# A nanobody against a bacterial DUF3842 family protein

The target is a DUF3842 family protein from bacteria: METRKKQTICVVDGQGGGIGAVVIKKLKDRFGEDVEIIALGTNAIATAQMLKSRANKGASGTNAIIQTVKKADVIIGPVGIIIPHAMMGEVTGPMAEAISLSDARKVLLPLSQENIDIVGVAGLPLPMLVDELMASHLSFIETQ

The starting nanobody, numbered sequentially along its chain, is: EVQLVESGGGLVQAGGSLRLSCVASGITLNADNMAWYRQPPGNERDWVATIFGGYIQYADSVKGRFTVSRDNAKNTLYLQMNSLEPEDTATYYCWDHLDDIWGQGTLVTVSS

Predicted starting complex, target first:
């Protein structure tokens, strides 16, 4: 019988929340209500922007992110969410650590970070990276 | 009504400079995730630059010559284009990725 557990996707973003908001919009378009989407902002502006894209829940700040990512099946966001002091300092050390230590599958957009080069990354524009994420990196998510 | 309006295009000689503006109405440009595209005559739109968070991506063909900036008080996104080449001739568009809203474009012609 159907006892399949609804997967929980945490989308983490900072600053104005624009990356996370687009990701959530695309996730909702693809999965509808088959997944639970939690918007996790490093600040309240980011969280509010992501909630406007129809996340199911949202929370802001280091402790909310630390506690919530423990329960996630998937964590999606720009690579900076696992880099202490990224996003103009909005990513705290404990936040980055908690995301990295979570048992959730991490699906990270390899956007340029100051003083960080990622070898093997094609340098694609953000819209194309989001398209690739949706097309090729979410096949493990089961839906009804 | 939500609109993006580009301006600042025109005719310029190779090696010259132009500054394009994209003014938003009906929305605030504080949202992170705007881009510049261009469409050369008879060709498809090409990506030029994206601004997101505190970061900016540029296409390789414009890197070092073009600079994106934003003036939140004027609700305006800018594209400063220096060292222009005839290959930069195109209609330039700004794009709001989140809302999928395009401006109507501003023509830039670079003569040799």
């Amino acid at each position: 019988m159907e006892t399949r557990k609804k997967q929980t996707i945490c989308v983490v973003d900072g600053q104005g929340g624009g990356i996370g908001a687009v990701v959530i919009k695309k996730l909702k378009d693809r999965f509808g209500e088959d997944v639970e989407i939690i918007a996790l902002g490093t600040n309240a502006i980011a969280t509010a922007q992501m909630l406007k894209s129809r996340a199911n829940k949202g929370a802001s700040g280091t402790n909310a992110i630390i506690q919530t990512v423990k329960k996630a099946d998937v964590i999606i966001g720009p690579v900076g969410i696992i880099i202490p002091h990224a996003m103009m300092g909005e990513v705290t050390g404990p936040m980055a650590e908690a995301i990295s230590l979570s048992d959730a599958r991490k699906v990270l957009l390899p956007l340029s970070q100051e003083n960080i080069d990622i070898v093997g990354v094609a340098g694609l524009p953000l819209p194309m990276l989001v398209d690739e994420l949706m097309a090729s990196h979410l096949s493990f998510i089961e839906t009804q | 009504e939500v609109q993006l309006v580009e301006s600042g295009g025109g005719l310029v000689q190779a090696g010259g400079s132009l500054r394009l503006s994209c003014v938003a109405s009906g929305i605030t440009l504080n949202a992170d995730n705007m881009a510049w595209y261009r469409q050369p005559p008879g060709n498809e739109r090409d990506w030029v630059a994206t601004i997101f968070g505190g970061y900016i991506q540029y296409a390789d063909s414009v890197k070092g010559r073009f600079t994106v900036s934003r003036d939140n008080a004027k609700n305006t996104l800018y594209l400063q284009m220096n060292s222009l080449e005839p290959e930069d001739t195109a209609t330039y568009y700004c794009w709001d990725h989140l809302d999928d809203i395009w401006g109507q474009g501003t023509l830039v012609t670079v003569s040799s």

Every structure and binding effect described here is a computed prediction, not a measurement.

## CDR2 and CDR3 against the target's loops and helices

The first candidate combines Gln57→Glu and His97→Leu. The binder's Gln57, in CDR2, hydrogen-bonds to the backbone of target Leu124 and Leu126 and rests on Pro125. Its His97, in CDR3, lies against target Val22 and Pro127. The pair likely disfavors complex formation strongly, and no reliable bound arrangement emerges. Glutamate lacks glutamine's hydrogen-bond donor and leucine lacks histidine's flat ring, so either could be responsible.

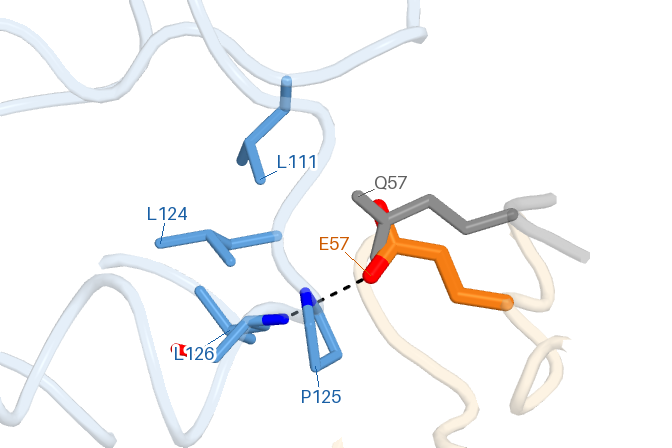
Gln57→Glu near target Leu124, Pro125 and Leu126, with the old side chain gray, the new one orange and target residues blue. Throughout, dashed lines are the polar contacts of just the one model drawn; the text goes by what most predictions agree on, which may be fewer bonds.

Next come Thr50→Ser and Leu98→Pro. Thr50 only grazes target Leu126 and Pro127, while the binder's Leu98 meets target Ala21, Val22 and Gln49 and hydrogen-bonds through its backbone to Lys25. In the prediction, this mutant looks like a long step backward. It cannot be placed with confidence, perhaps because proline constrains a backbone that takes part in the contact.

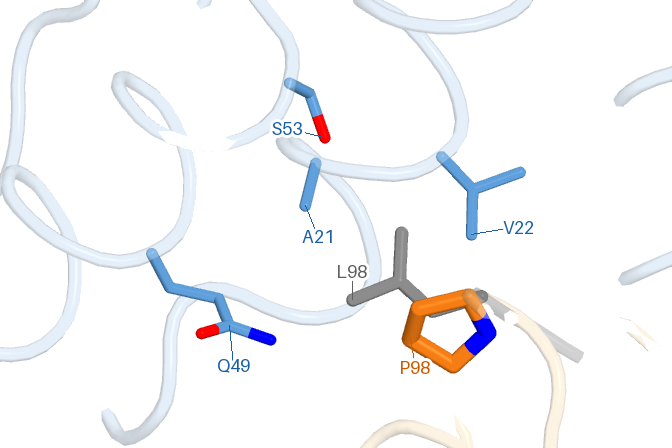
Leu98→Pro, laid onto the earlier design's pose, beside target Ala21, Val22, Gln49 and Ser53.

Gly53→Tyr and Leu98→Ile change that same leucine and a CDR2 glycine that brushes target Gln15. This variant is predicted to be a much weaker binder than the working design, which is still the starting sequence. Its placement is uncertain. Tyrosine may crowd the loop, or isoleucine's branching near the backbone may fit poorly.

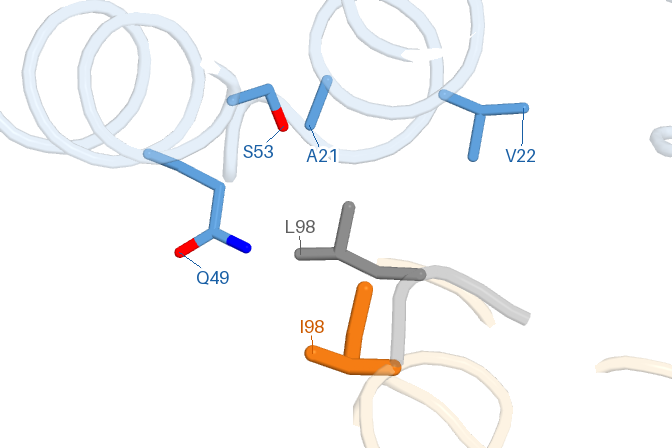
Leu98→Ile beside target Ala21, Val22, Gln49 and Ser53.

## CDR1 and the target's glycine-rich stretch

Asp32→Glu is paired with His97→Tyr. Asp32, in CDR1, sits against target Gly16 and hydrogen-bonds to its backbone, while His97 covers target Val22 and Pro127. The modelled interaction gains strength, and this candidate becomes the working design. Glu32 gives up the hydrogen bond but spans target Gly16 and Gly18. Tyr97 keeps histidine's partners and adds target Leu126, although Gln57 slips off target Pro125. Longer reach plausibly helps, but the two mutations cannot be credited separately.

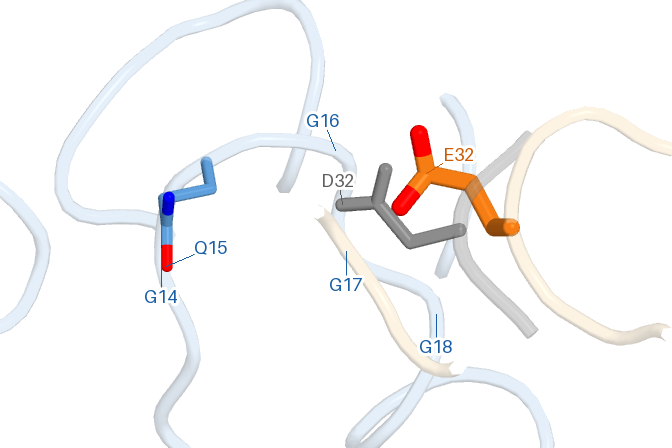
Asp32→Glu along the target stretch from Gly14 to Gly18.

Asn33→Ser shortens a CDR1 residue that both leans on target Gly18 and hydrogen-bonds to its backbone. For the complex, this is computed to be an affinity-reducing change. Serine keeps the bond but loses the packing. Glu32 also leaves target Gly18 and Tyr97 leaves target Leu126, while CDR2 picks up contacts. Asparagine's size therefore seems to matter along with its polarity.

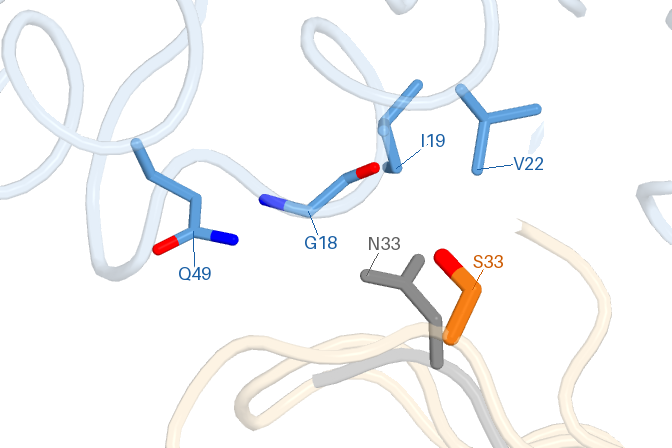
Asn33→Ser near target Gly18, Ile19, Val22 and Gln49.

## The CDR2 edge and the hydrophobic patch

Gly54→Ser and Tyr55→Thr sit in CDR2, where Gly54 has no steady partner and Tyr55 skims target Gln15 and Gln113. The pair seems binding-neutral in the prediction and is not kept. Neither new residue holds a target contact, suggesting that this edge contributes little in the present arrangement.

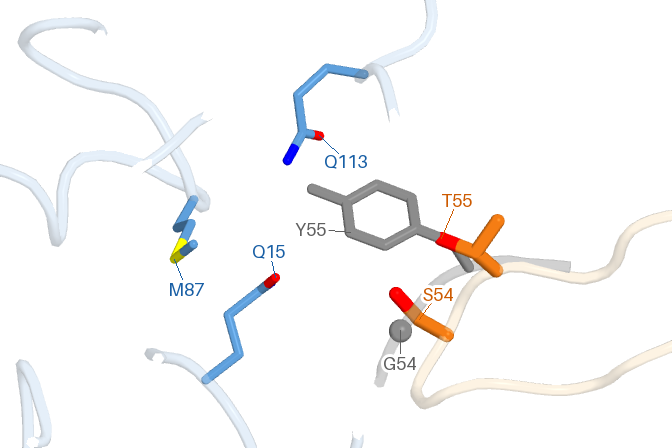
Gly54→Ser and Tyr55→Thr near target Gln15, Met87 and Gln113.

Gln57→Leu and Leu98→Gln swap polar and nonpolar character. Gln57 currently bonds to the backbone of target Leu124, and Leu98 rests on target Ala21 and Val22 with its backbone bonded to Lys25. The swap likely disfavors complex formation by a wide margin. No dependable pose is found, but the chemistry suggests two mismatches: leucine cannot make the side-chain hydrogen bond, and glutamine brings an amide to a greasy surface.

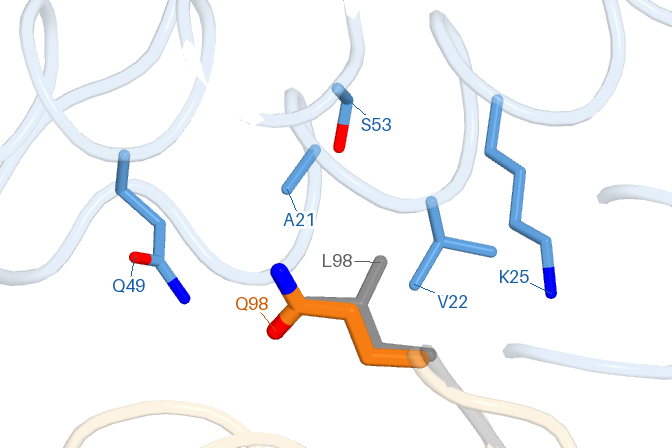
Leu98→Gln, laid onto the earlier design's pose, near target Ala21, Val22 and Lys25.

Thr50→Ser now accompanies Tyr97→Ile. Thr50 lightly touches target residues Pro125 to Pro127, and Tyr97 covers target Val22, Leu126 and Pro127. As modelled, this mutant looks like a major step backward. Ile97 retains only target Pro127, Ser50 just grazes target Pro125, and Glu32 loses target Gly18. Losing the broad ring is a plausible cause, though the serine may contribute.

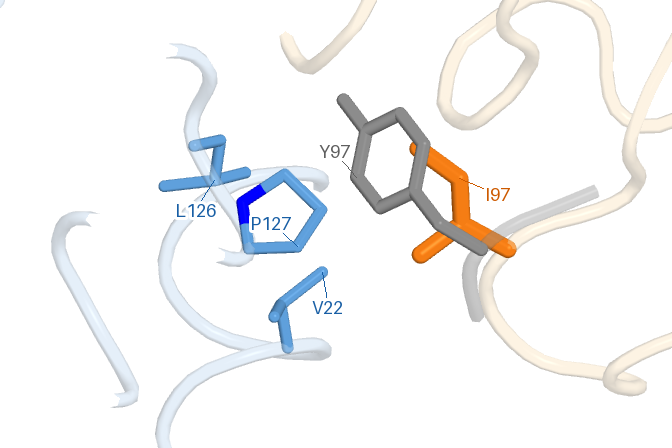
Tyr97→Ile with target Val22, Leu126 and Pro127.

Phe52→Ile and Leu98→Ile alter two hydrophobic contacts: Phe52 in CDR2 on target Ile19 and Leu111, and Leu98 on target Ala21 and Val22. The variant is expected to be a weaker binder than the working design. Ile52 meets target Ile19 and Leu126, while Ile98 meets target Gly18, Ala21 and Gln49 without the bond to Lys25. CDR1 also loses contacts with the target's glycines, so even conservative changes appear able to unsettle a neighboring loop.

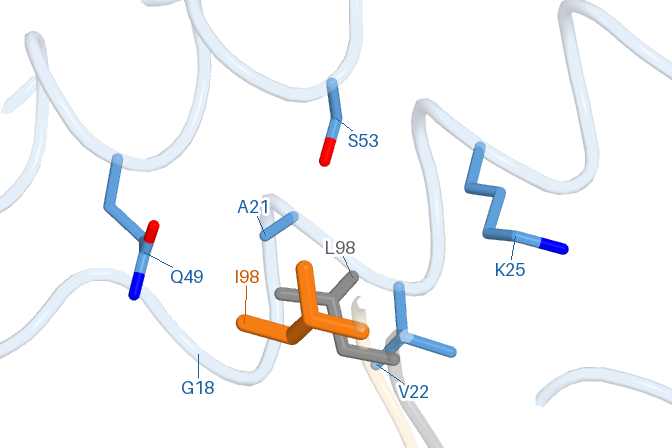
Leu98→Ile among target Gly18, Ala21, Val22, Lys25 and Gln49.

## Around the target helix bearing Val22 and Lys25

Asp100→Leu replaces a CDR3 residue in only glancing contact with target Lys25. For the complex, this is predicted to be a strongly affinity-reducing change. No trustworthy pose results, and so light a contact does not explain it. The aspartate might offer charge attraction to the lysine or support the loop's shape.

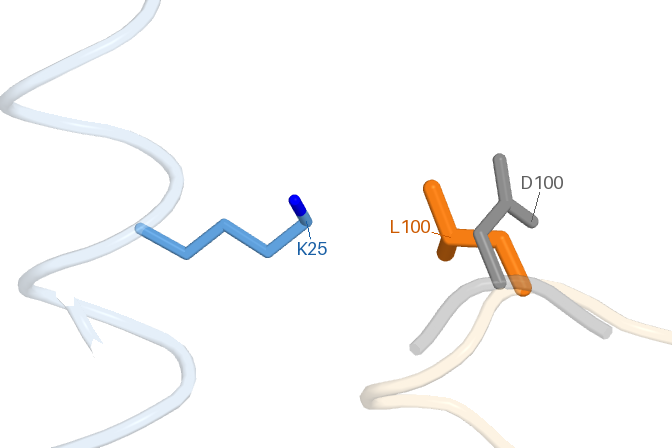
Asp100→Leu beside target Lys25.

Gln57→Leu and Tyr97→Leu replace the amide that bonds to target Leu124 and the ring over target Val22, Leu126 and Pro127. In the prediction, the pair seems to hurt binding badly. The binder finds no settled position, which suggests that hydrophobicity alone cannot stand in for a hydrogen bond and a fitted ring.

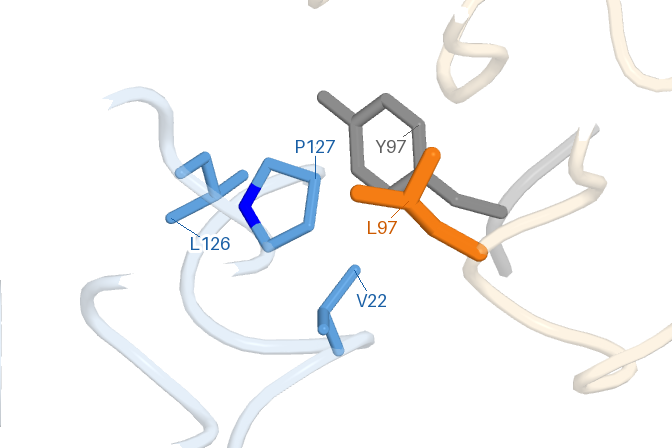
Tyr97→Leu near target Val22, Leu126 and Pro127.

Tyr55→Pro and Asp100→Leu change two peripheral residues, the first skimming target Gln15 and Gln113 and the second target Lys25. Together they likely disfavor complex formation heavily. The pose is again unresolved. Asp100→Leu does as much alone, so little can be inferred about the proline.

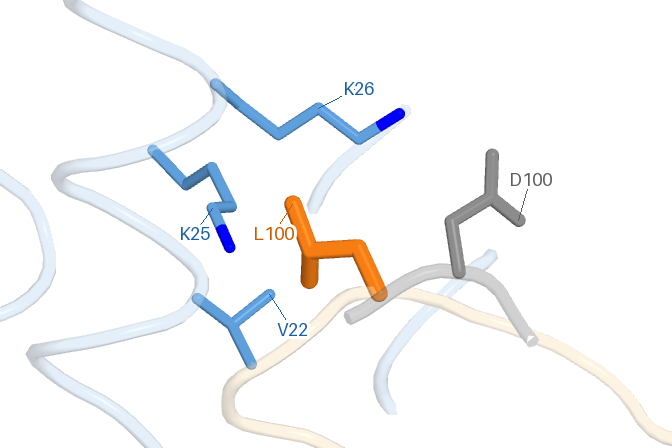
Asp100→Leu with target Val22, Lys25 and Lys26.

Phe52→Trp enlarges the ring on target Ile19 and Leu111, while Leu98→Val shortens the side chain on target Ala21 and Val22. The modelled mutant looks like a step backward. Trp52 adds target Ser112 and Leu126, and the Gly53 backbone bonds to target Gln15. However, Val98 sits on target Gly18 and Ala21, losing Val22 and the Lys25 bond, and CDR1 no longer packs against target Gly18. These losses may outweigh the gains in CDR2.

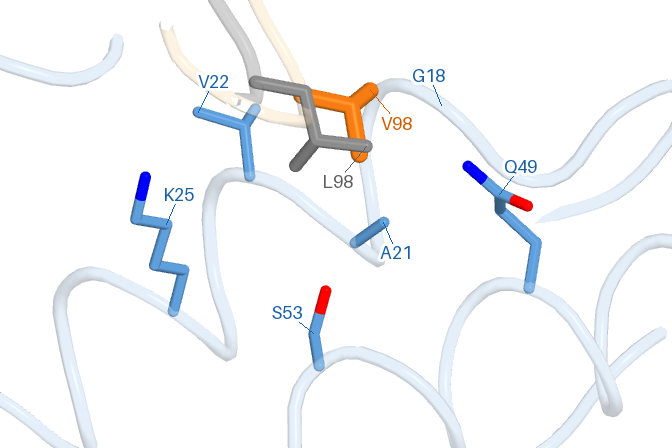
Leu98→Val among target Gly18, Ala21, Val22 and Lys25.

## Across the three binding loops

Glu32→Ile and Tyr55→Ile replace the glutamate on target Gly16 and Gly18 and the tyrosine near target Gln15 and Gln113. The predicted interaction loses a great deal of strength against the working design. Ile32 retains only target Gly18, and Ile55 has no lasting partner. Since an earlier candidate tolerates losing Tyr55, suspicion falls on position 32, where a branched hydrocarbon may suit exposed target backbone poorly.

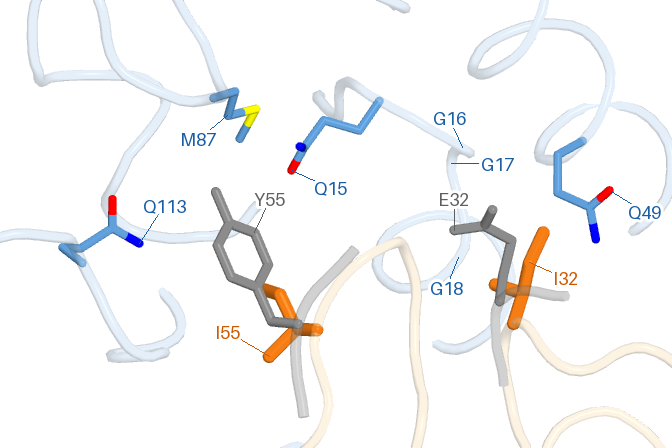
Glu32→Ile and Tyr55→Ile near target Gln15, Gly16, Gly18 and Gln113.

Tyr55→Glu and Gln57→Met change the same lightly engaged tyrosine and the glutamine bonded to target Leu124. For the complex, the pair is computed to reduce affinity. The binder shifts: Met57 lies along target Gly123, Leu124 and Pro125 without the hydrogen bond, and Glu55 finds no steady partner. Despite some new packing, CDR1 loses contacts with the target's glycines and Asp100 approaches the like-charged target Asp29, both plausible costs.

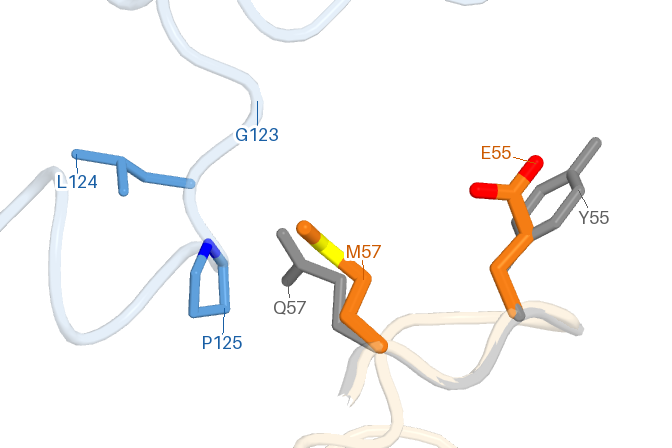
Gln57→Met and Tyr55→Glu, with the old binder laid onto the new pose, near target Gly123, Leu124 and Pro125.

Tyr97→Gly and Leu98→Phe alter the CDR3 neighbors that together cover target Ala21, Val22, Leu126 and Pro127. This combination likely disfavors complex formation severely. No credible docking emerges. Glycine removes a side chain and loosens the loop, and a ring one position along probably cannot fill the vacancy.

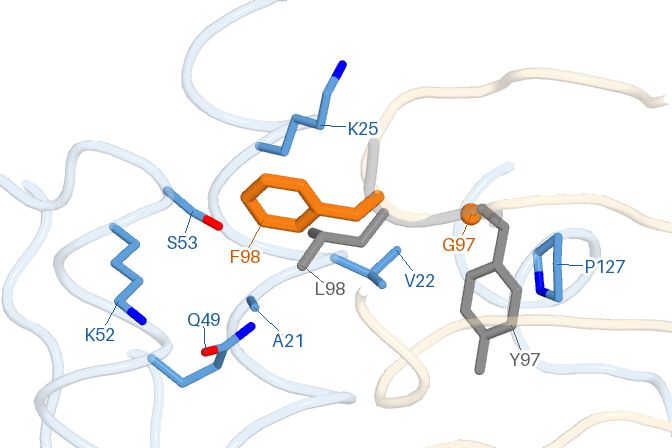
Tyr97→Gly and Leu98→Phe near target Ala21, Val22, Lys25 and Pro127.

Asn33→Leu and Leu98→Gly replace the asparagine bonded to target Gly18 and the leucine on target Ala21 and Val22. By prediction, this mutant looks like a large step backward. The binder repositions, with Leu33 on target Val22, Leu126 and Pro127 and Gly98 scarcely reaching target Lys25 and Lys26. Glu32 leaves the target's glycines and Tyr97 loses target Leu126. The new leucine may be competing for a surface the tyrosine already covers.

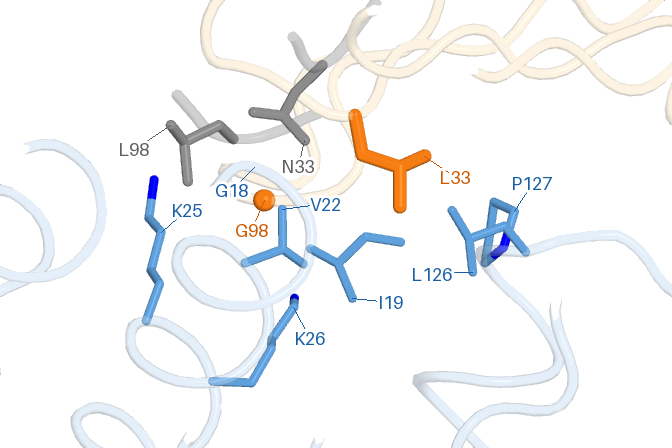
Asn33→Leu and Leu98→Gly among target Gly18, Val22, Lys25, Leu126 and Pro127.

Phe52→Val trims the CDR2 side chain that rests on target Ile19 and Leu111. In the prediction, it seems to help binding greatly, and it joins the working design. Val52 keeps target Ile19 and trades Leu111 for Leu126, while Tyr55 gains a hydrogen bond to the backbone of target Ser112. The smaller residue may let CDR2 settle closer. Isoleucine reaches the same partners in an earlier candidate, whose poorer result could reflect its extra bulk or the accompanying Leu98 mutation.

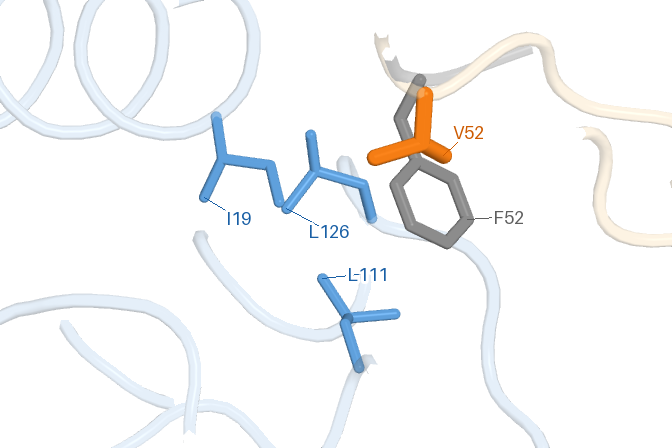
Phe52→Val with target Ile19, Leu111 and Leu126.

## The whole interface

The best design carries Asp32→Glu, Phe52→Val and His97→Tyr. It is predicted to bind far better than the start, with a confidently modelled interface.

Its sequence is: EVQLVESGGGLVQAGGSLRLSCVASGITLNAENMAWYRQPPGNERDWVATIVGGYIQYADSVKGRFTVSRDNAKNTLYLQMNSLEPEDTATYYCWDYLDDIWGQGTLVTVSS

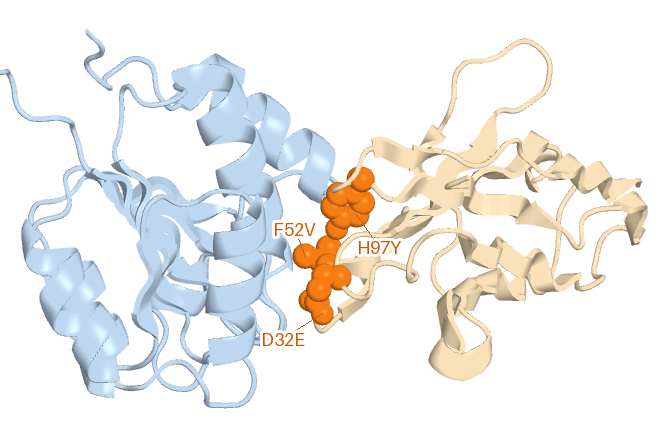
The final complex, with the target pale blue, the binder pale orange and the side chains that differ from the start as orange spheres.

The predictions favor a binder that covers the target's hydrophobic patch with carefully sized side chains. That means a compact valine at 52 on target Ile19 and Leu126, an aromatic tyrosine at 97 across target Val22, Leu126 and Pro127, and leucine at 98 on target Ala21 and Val22, its backbone bonded to Lys25. The binder's Trp47 and Trp95, never varied, rest on target Pro125 and Pro127 respectively.

Around this patch, they favor polar groups facing exposed target backbone. Glu32 lies on target Gly16 and Gly18, Asn33 bonds to target Gly18, and Gln57 bonds to target Leu124 and Leu126. With Val52 present, the CDR2 edge also engages: Tyr55 lies along target Leu111 to Gln113 and bonds to Ser112, and the Gly54 backbone bonds to target Gln113.

The predictions argue most directly against shortening Asn33 to serine or replacing Asp100 with leucine. Every candidate that replaces Gln57 or Leu98, or removes the ring at 97, also fares worse, although each carries a second mutation. Adding bulk or hydrophobicity for its own sake is not favored on this surface.